Editing a minibinder against an ACT domain-containing protein

The target is an ACT domain-containing protein from Bacillales.

Target sequence: MREWAIEKFEIPQRTVLNRKIPKKTFFSQGDLSKKEKELFTSQIEGIYLLSVMNRQSMNISPYQSEEHHYAEVVWIYVQFRTNEHVTRIIQAIHKSIPNPVVLITESHEQEWLLSTCHKRLNKNDPTKVVMDEPLLTGWFHPNSTISSYQRLLNALKCSNQSFVNFYKFYDDLNRWIQCSPIIEWIESFPTEIEKRDLIISRVTDIYGKKSQLEELKQKQNQVLDFGTKIELHMEMKQIEENIQSLISELKELCN

Starting binder sequence: MEKLTEDEIDAMAKNGFLYWAILIAFLMTHDFDDDDDDEADEKFEKFIENLTKDDYRDILKFFE

All structures and binding outcomes here come from computational prediction, and none has been measured.

The first variant is Y19R + W20Y + D37L + D38R. In the starting binder, our baseline, Y19 packs on target T25 and Q29, while W20 lies against target I21, T25, F26, I97 and P98 and hydrogen bonds to the S96 backbone. Binder D37 forms a salt bridge with target K23, and D38 grazes target K24. Grafting these edits onto the baseline greatly loosens its predicted grip. The binder finds no reliable pose, so there are no new contacts to read. Shrinking W20 and putting arginine near target lysines are both plausible causes.

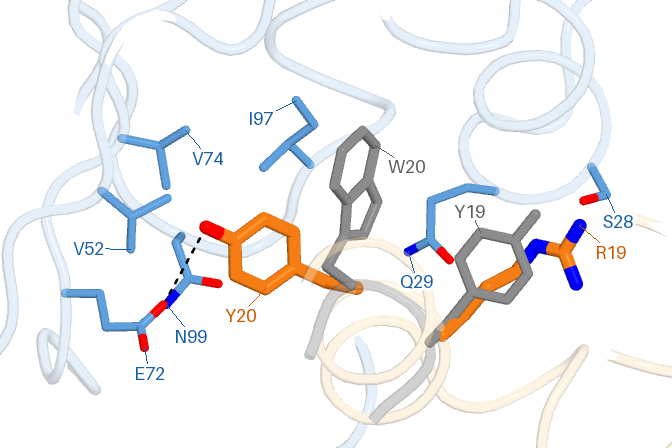
W20Y and Y19R near target Q29, V52 and I97, with old side chains in gray, new ones in orange and target residues in blue. Dashes in these pictures mark polar contacts in a single prediction; the text follows the consensus of the predictions, so the two can differ.

Next is A13N + F17S. The binder's A13 makes a backbone hydrogen bond to target Q29, and its F17 nestles among target H69, P98, L121, T127 and V129. With these edits included, the binder is expected to underperform the baseline badly. S17 only brushes target P98, and N13 loses the Q29 bond. A small polar serine probably cannot replace a ring in that largely nonpolar site, though A13N may contribute.

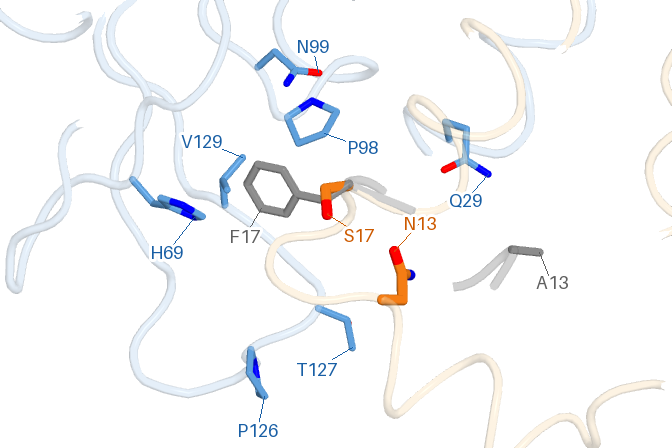
F17S and A13N beside target Q29, H69, P98, T127 and V129.

D31A + F32W changes binder loop residues that skim target R19 and K20, respectively. The predicted outcome is a binder on par with the baseline. W32 rests on target R19, and binder D37 trades its salt bridge from target K23 to K20. The loop seems to exchange contacts without net benefit, and the baseline stays.

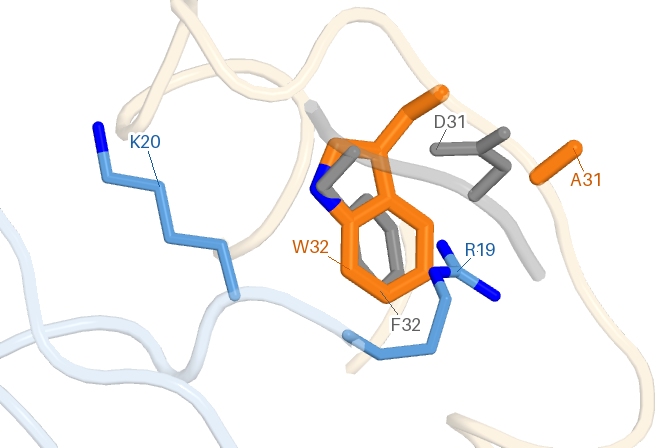
F32W and D31A beside target R19 and K20.

In L27K + M28V, the original L27 packs on target R19 and L49 and makes a backbone hydrogen bond to R19, while binder M28 touches target L17. When this pair is modeled, the complex is destabilized. V28 still reaches target L17, and K27 keeps the old contacts and adds a bond to the target K20 backbone. However, it also brings a positive charge close to target R19, and that repulsion may outweigh the extra bond.

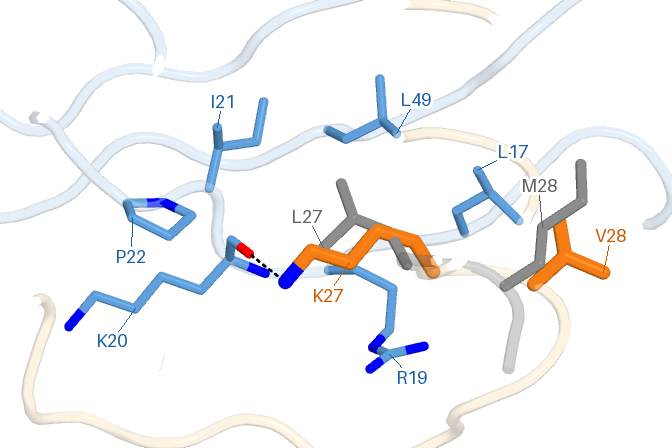
L27K and M28V near target L17, R19, K20 and L49.

A13L + W20I alters the binder residue that bonds to target Q29 and the tryptophan that spans target I21 and F26 across to P98. The result for predicted binding is a loss relative to the baseline. L13 keeps its bond, as a backbone interaction allows. I20 holds target I97 and P98 but gives up I21, T25, F26 and S96. Isoleucine has neither the indole's breadth nor its NH donor, which likely explains the drop.

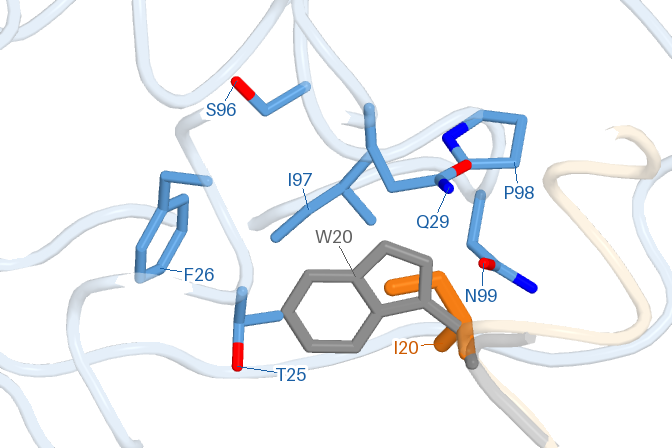
W20I among target T25, F26, S96, I97 and P98.

D10E + R57A edits binder helix positions with no lasting target contact. This variant's computed binding is level with that of the baseline. The new residues make no steady contact either, so these positions appear to lie outside the interface. Neither edit is kept.

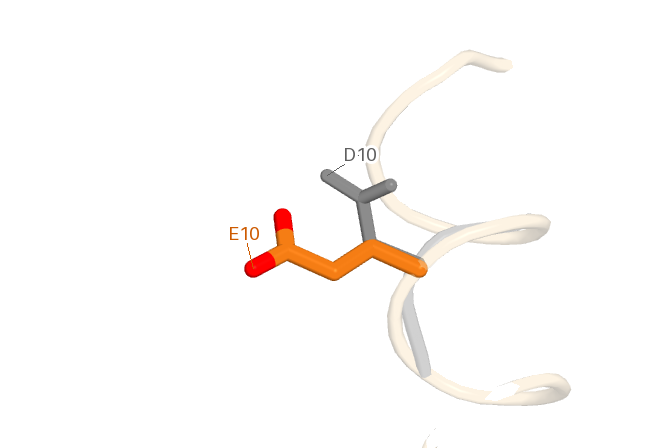
D10E, with no target residue close enough to be drawn.

Then comes N15H + G16Y + D41M + F62S. Binder N15 rests on target T127, G16 lightly touches target Q29, P98 and T127, D41 packs on target K24, and F62 grazes target N54 and Q56. Adding these edits loosens the predicted grip. H15 keeps its partner, Y16 spreads over target Q29, P98, K128 and V129, M41 covers target P22, K24 and T25, and S62 loses touch. Meanwhile binder W20 leaves target I21 and T25. Bulk at 16, a helical turn away, may displace the tryptophan, but the edits cannot be separated.

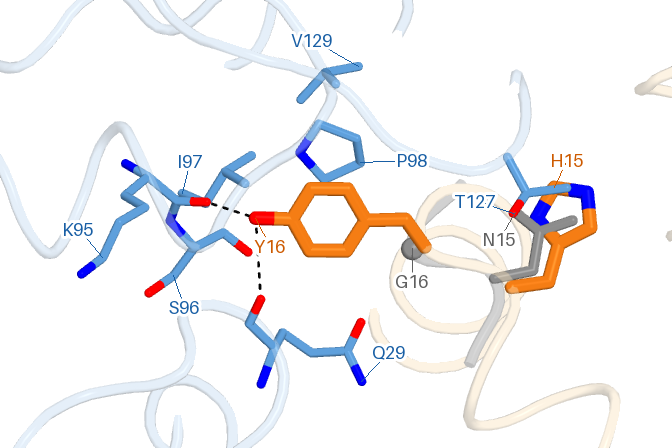
G16Y and N15H near target Q29, P98, T127 and V129.

F17V + F32E replaces the binder ring lodged between target H69, P98 and V129, along with the one skimming target K20. With this pair, the binder is predicted to fall short of the baseline. V17 reaches only target P98, and E32 makes no stable contact. Valine is nonpolar but probably too short to fill the site.

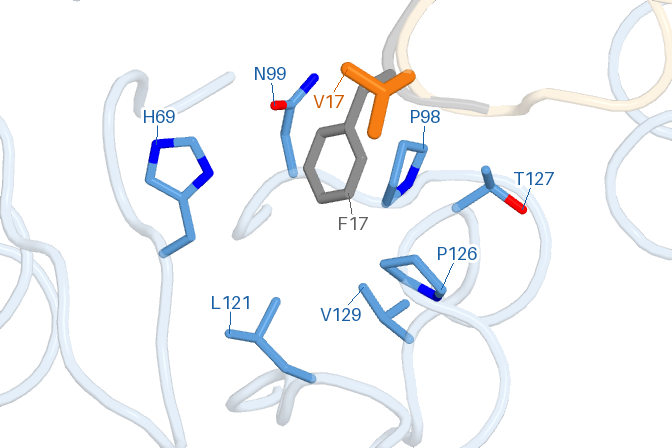
F17V facing target H69, P98, L121, T127 and V129.

K14R + F17L changes that same pocket-filling F17, plus binder K14, whose backbone bonds to target K128. The predicted outcome is a looser binder than the baseline. L17 also manages only target P98, and R14 loses the backbone bond. Each replacement for F17 had a companion edit, but serine, valine and leucine all shed the same contacts, suggesting that the site needs the reach and flat face of a ring.

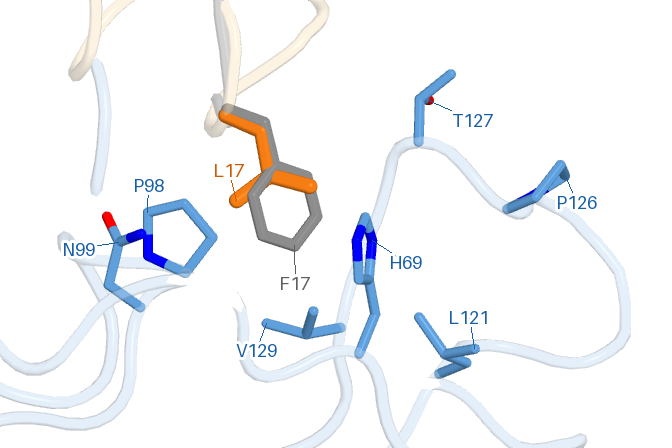
F17L facing target H69, P98, L121, T127 and V129.

In L27T + D31I + D35S + D37F, binder L27 starts on target R19 and L49, D31 and D35 brush target R19 and K20, and D37 pairs with target K23. Modeling these edits gives a less stable complex. F37 packs on target K20, K23, G46 and I47, S35 bonds to K20 through its backbone, and I31 has no steady partner. T27 still packs, but binder positions 27 and 30 both lose their backbone bonds to target R19. Losing that hold may cost more than the new packing returns.

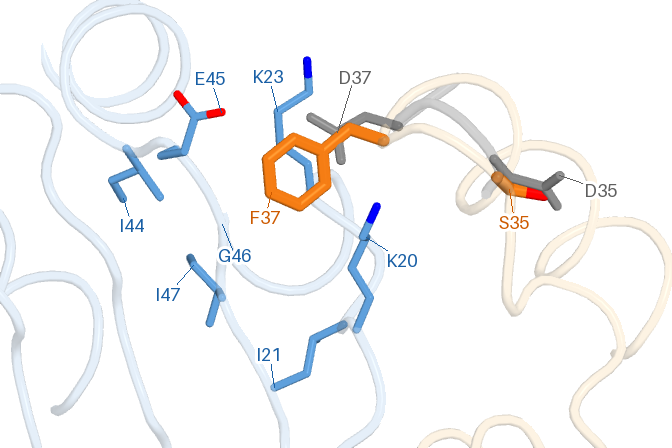
D37F and D35S near target K20, K23, G46 and I47.

L23F + F62H edits a binder leucine resting on target T25 and the ring that grazes target N54 and Q56. For predicted binding, the result is parity with the baseline. F23 extends to target I21 and P22, and H62 just touches target Q56, while binder I24 slips off target L49. There seems to be room for a ring at 23, but no evident reward, and the baseline is unchanged.

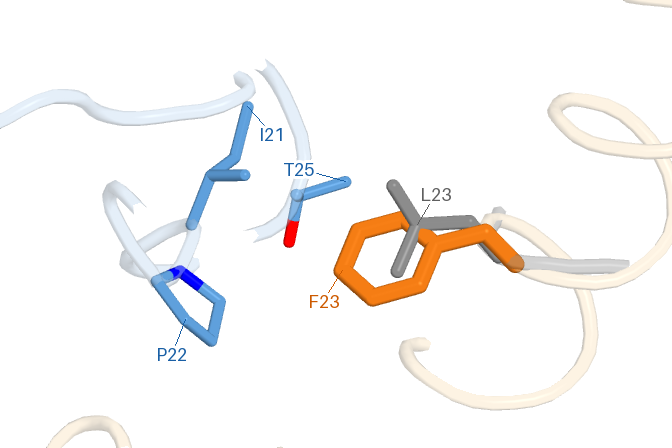
L23F against target I21, P22 and T25.

In I24L + D33K, binder I24 packs on target L49 and V52, and D33 sits loosely by target N18, R19 and K20. This variant's computed binding is weaker than the baseline's. L24 keeps only target V52, K33 has no steady contact, and binder W20 shifts off target I21, T25 and F26. The different branching at 24 may disturb the neighboring tryptophan, and lysine is probably a poor match for a basic stretch of the target.

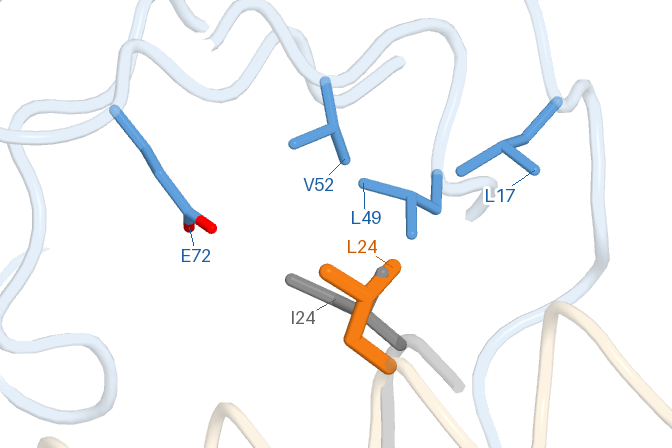
I24L near target L17, L49, V52 and E72.

Y19L + D38F replaces the binder tyrosine on target T25 and Q29 and the aspartate at the edge of target K24. Putting these onto the baseline weakens its predicted hold. L19 keeps only target Q29, and F38 finds no partner. Binder W20 also loses target T25, and I24 loses target L49. Thinner packing along the helix could be responsible, as could removing an acid near target lysines.

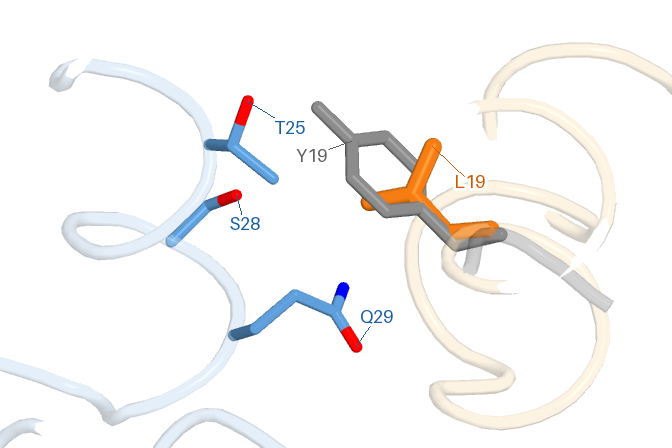
Y19L beside target T25, S28 and Q29.

K14D + L27W edits binder residues whose backbones bond to target K128 and R19, respectively, with L27 also packing on R19 and L49. As long as both are included, the binder is expected to trail the baseline. D14 keeps its bond despite the reversed charge. W27 lies on target I21, P22, T25 and L49, abandoning R19, and binder W20 loses I21. The large ring may be competing with W20 for the same surface.

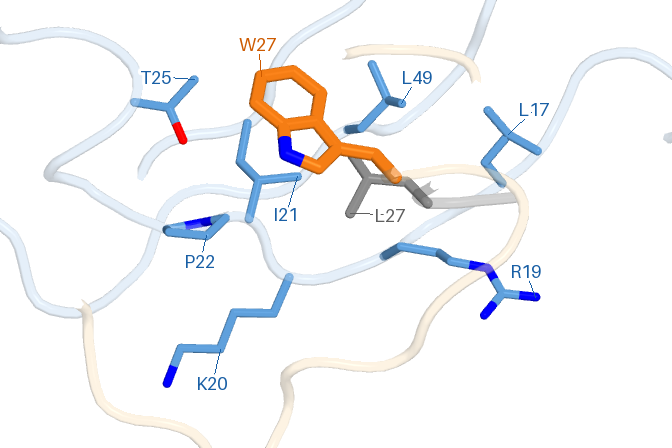
L27W among target R19, I21, P22, T25 and L49.

In G16M + W20L, binder G16 barely meets target Q29, P98 and T127, while W20 bridges target I21, T25 and F26 to S96, I97 and P98. The prediction is a far looser binder than the baseline. M16 packs on target S96, I97, P98 and K128. L20 touches target I97, P98 and N99 but loses the I21 side and the S96 hydrogen bond. Methionine apparently cannot make up for the missing indole, and may add crowding of its own.

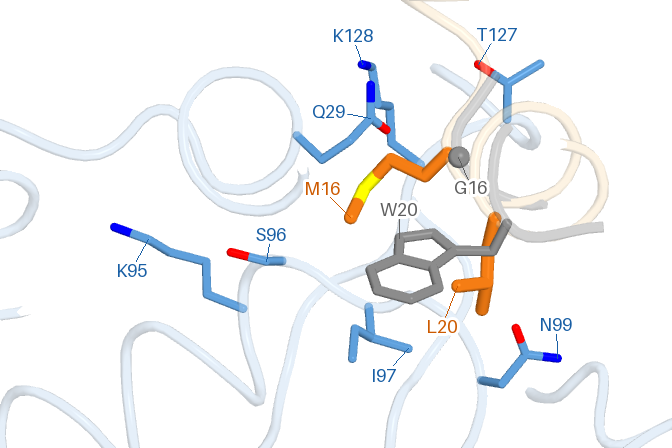
W20L and G16M near target Q29, S96, I97, N99 and T127.

L27M + F62Y changes the binder leucine on target R19 and L49 and the phenylalanine grazing target N54 and Q56. When these edits are modeled, the complex is stabilized, and this becomes the new baseline. M27 keeps the packing and backbone bond while also reaching target L17 and I21. Y62 settles onto target Q56, and binder D33 forms a salt bridge with target R19. Flexible, uncharged methionine plausibly fits without crowding, and tyrosine suits a polar patch, but either could be behind the gain.

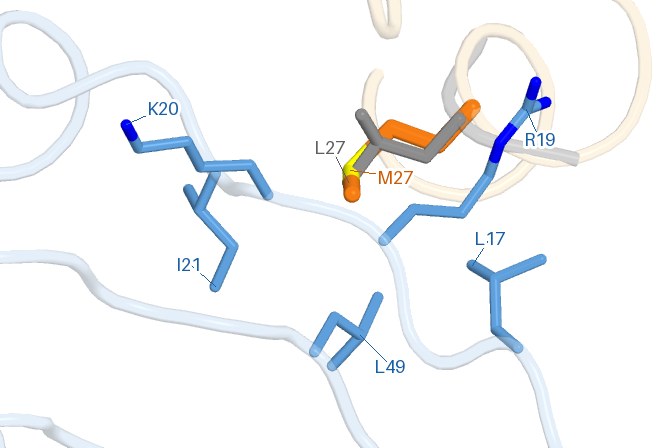
L27M among target L17, R19, I21 and L49.

F63P + E64D alters the binder's tail, where F63 packs on target E72 and E64 has no lasting contact. The result is a loss in predicted binding relative to the new baseline. Neither new residue holds the target, and binder Y62 comes off target Q56. Proline removes the ring and probably distorts the end of the helix that positions Y62.

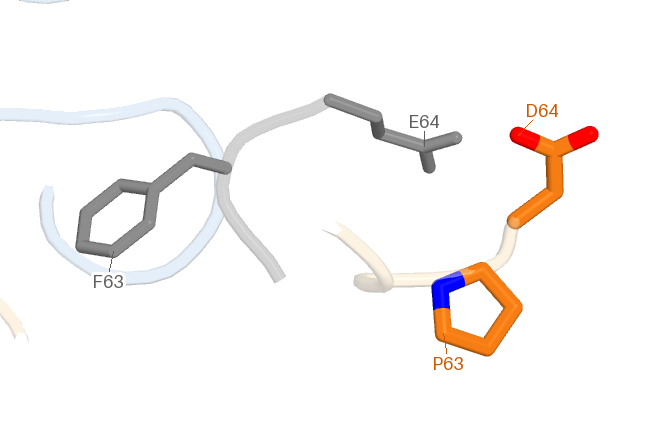
F63P and E64D, with the old binder laid onto the new pose and no target residue close enough to be drawn.

M27L + D33N + D35L + D41Y is also built on the L27M + F62Y baseline. There, binder M27 touches target L17, R19, I21 and L49, D33 and D41 form salt bridges with target R19 and K24, and D35 has no steady partner. This variant's computed binding is stronger than the baseline's, so the edits are kept. N33 packs on target R19 and hydrogen bonds to the backbone of N18 and K20. Y41 covers target P22, K24 and T25, L35 just brushes target K20, and L27 resumes its original contacts. Backbone bonding and broader packing may be worth more here than exposed salt bridges, though no edit is isolated.

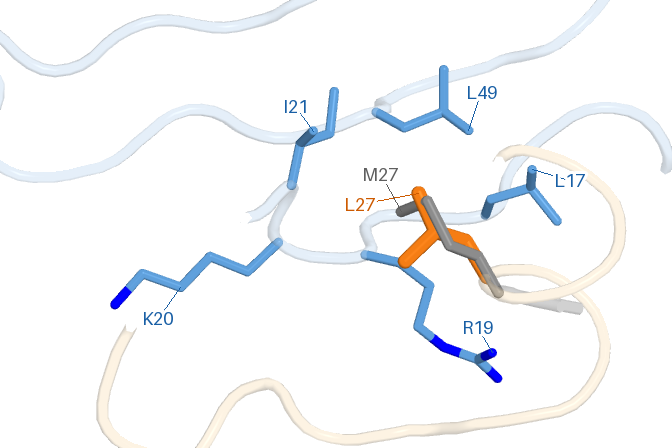
M27L among target L17, R19, I21 and L49.

That variant is the best overall, and is predicted to bind far better than the start, with a confidently modeled interface. Position 27 is leucine again, so the net change is D33N + D35L + D41Y + F62Y.

Final binder sequence: MEKLTEDEIDAMAKNGFLYWAILIAFLMTHDFNDLDDDEAYEKFEKFIENLTKDDYRDILKYFE

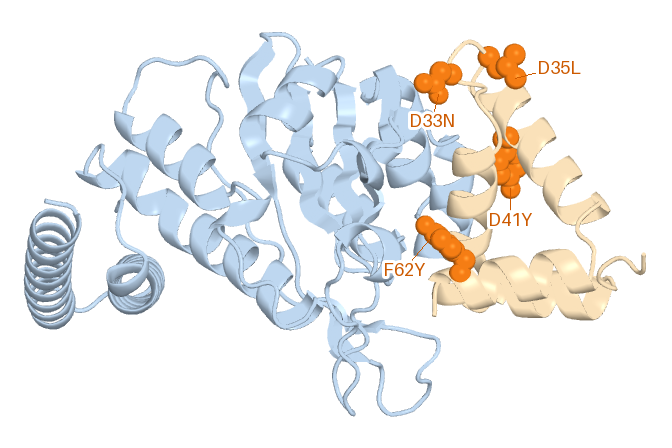
The final complex, with the target in pale blue, the binder in pale orange and side chains that differ from the start as orange spheres.

The predictions favor a binder anchored by aromatics on its second helix: phenylalanine at 17 among target H69, P98, L121, T127 and V129, and tryptophan at 20 between target I21, F26, I97 and P98, bonding to the S96 backbone. Around them, they favor keeping glycine at 16, tyrosine at 19 and isoleucine at 24, with leucine or methionine at 27 to preserve both packing and the backbone bond to target R19.

At the edges, the favored binder has asparagine at 33 against the target's N18 to K20 backbone, tyrosine at 41 over target P22, K24 and T25, tyrosine at 62 meeting target N54 and Q56, and phenylalanine at 63 on target E72. The predictions argue against shrinking either anchor, adding bulk at 16 or 27, placing positive charge near target R19, and putting proline at 63. Since the edits came in groups, these preferences are inferences, best supported at binder positions 17 and 20.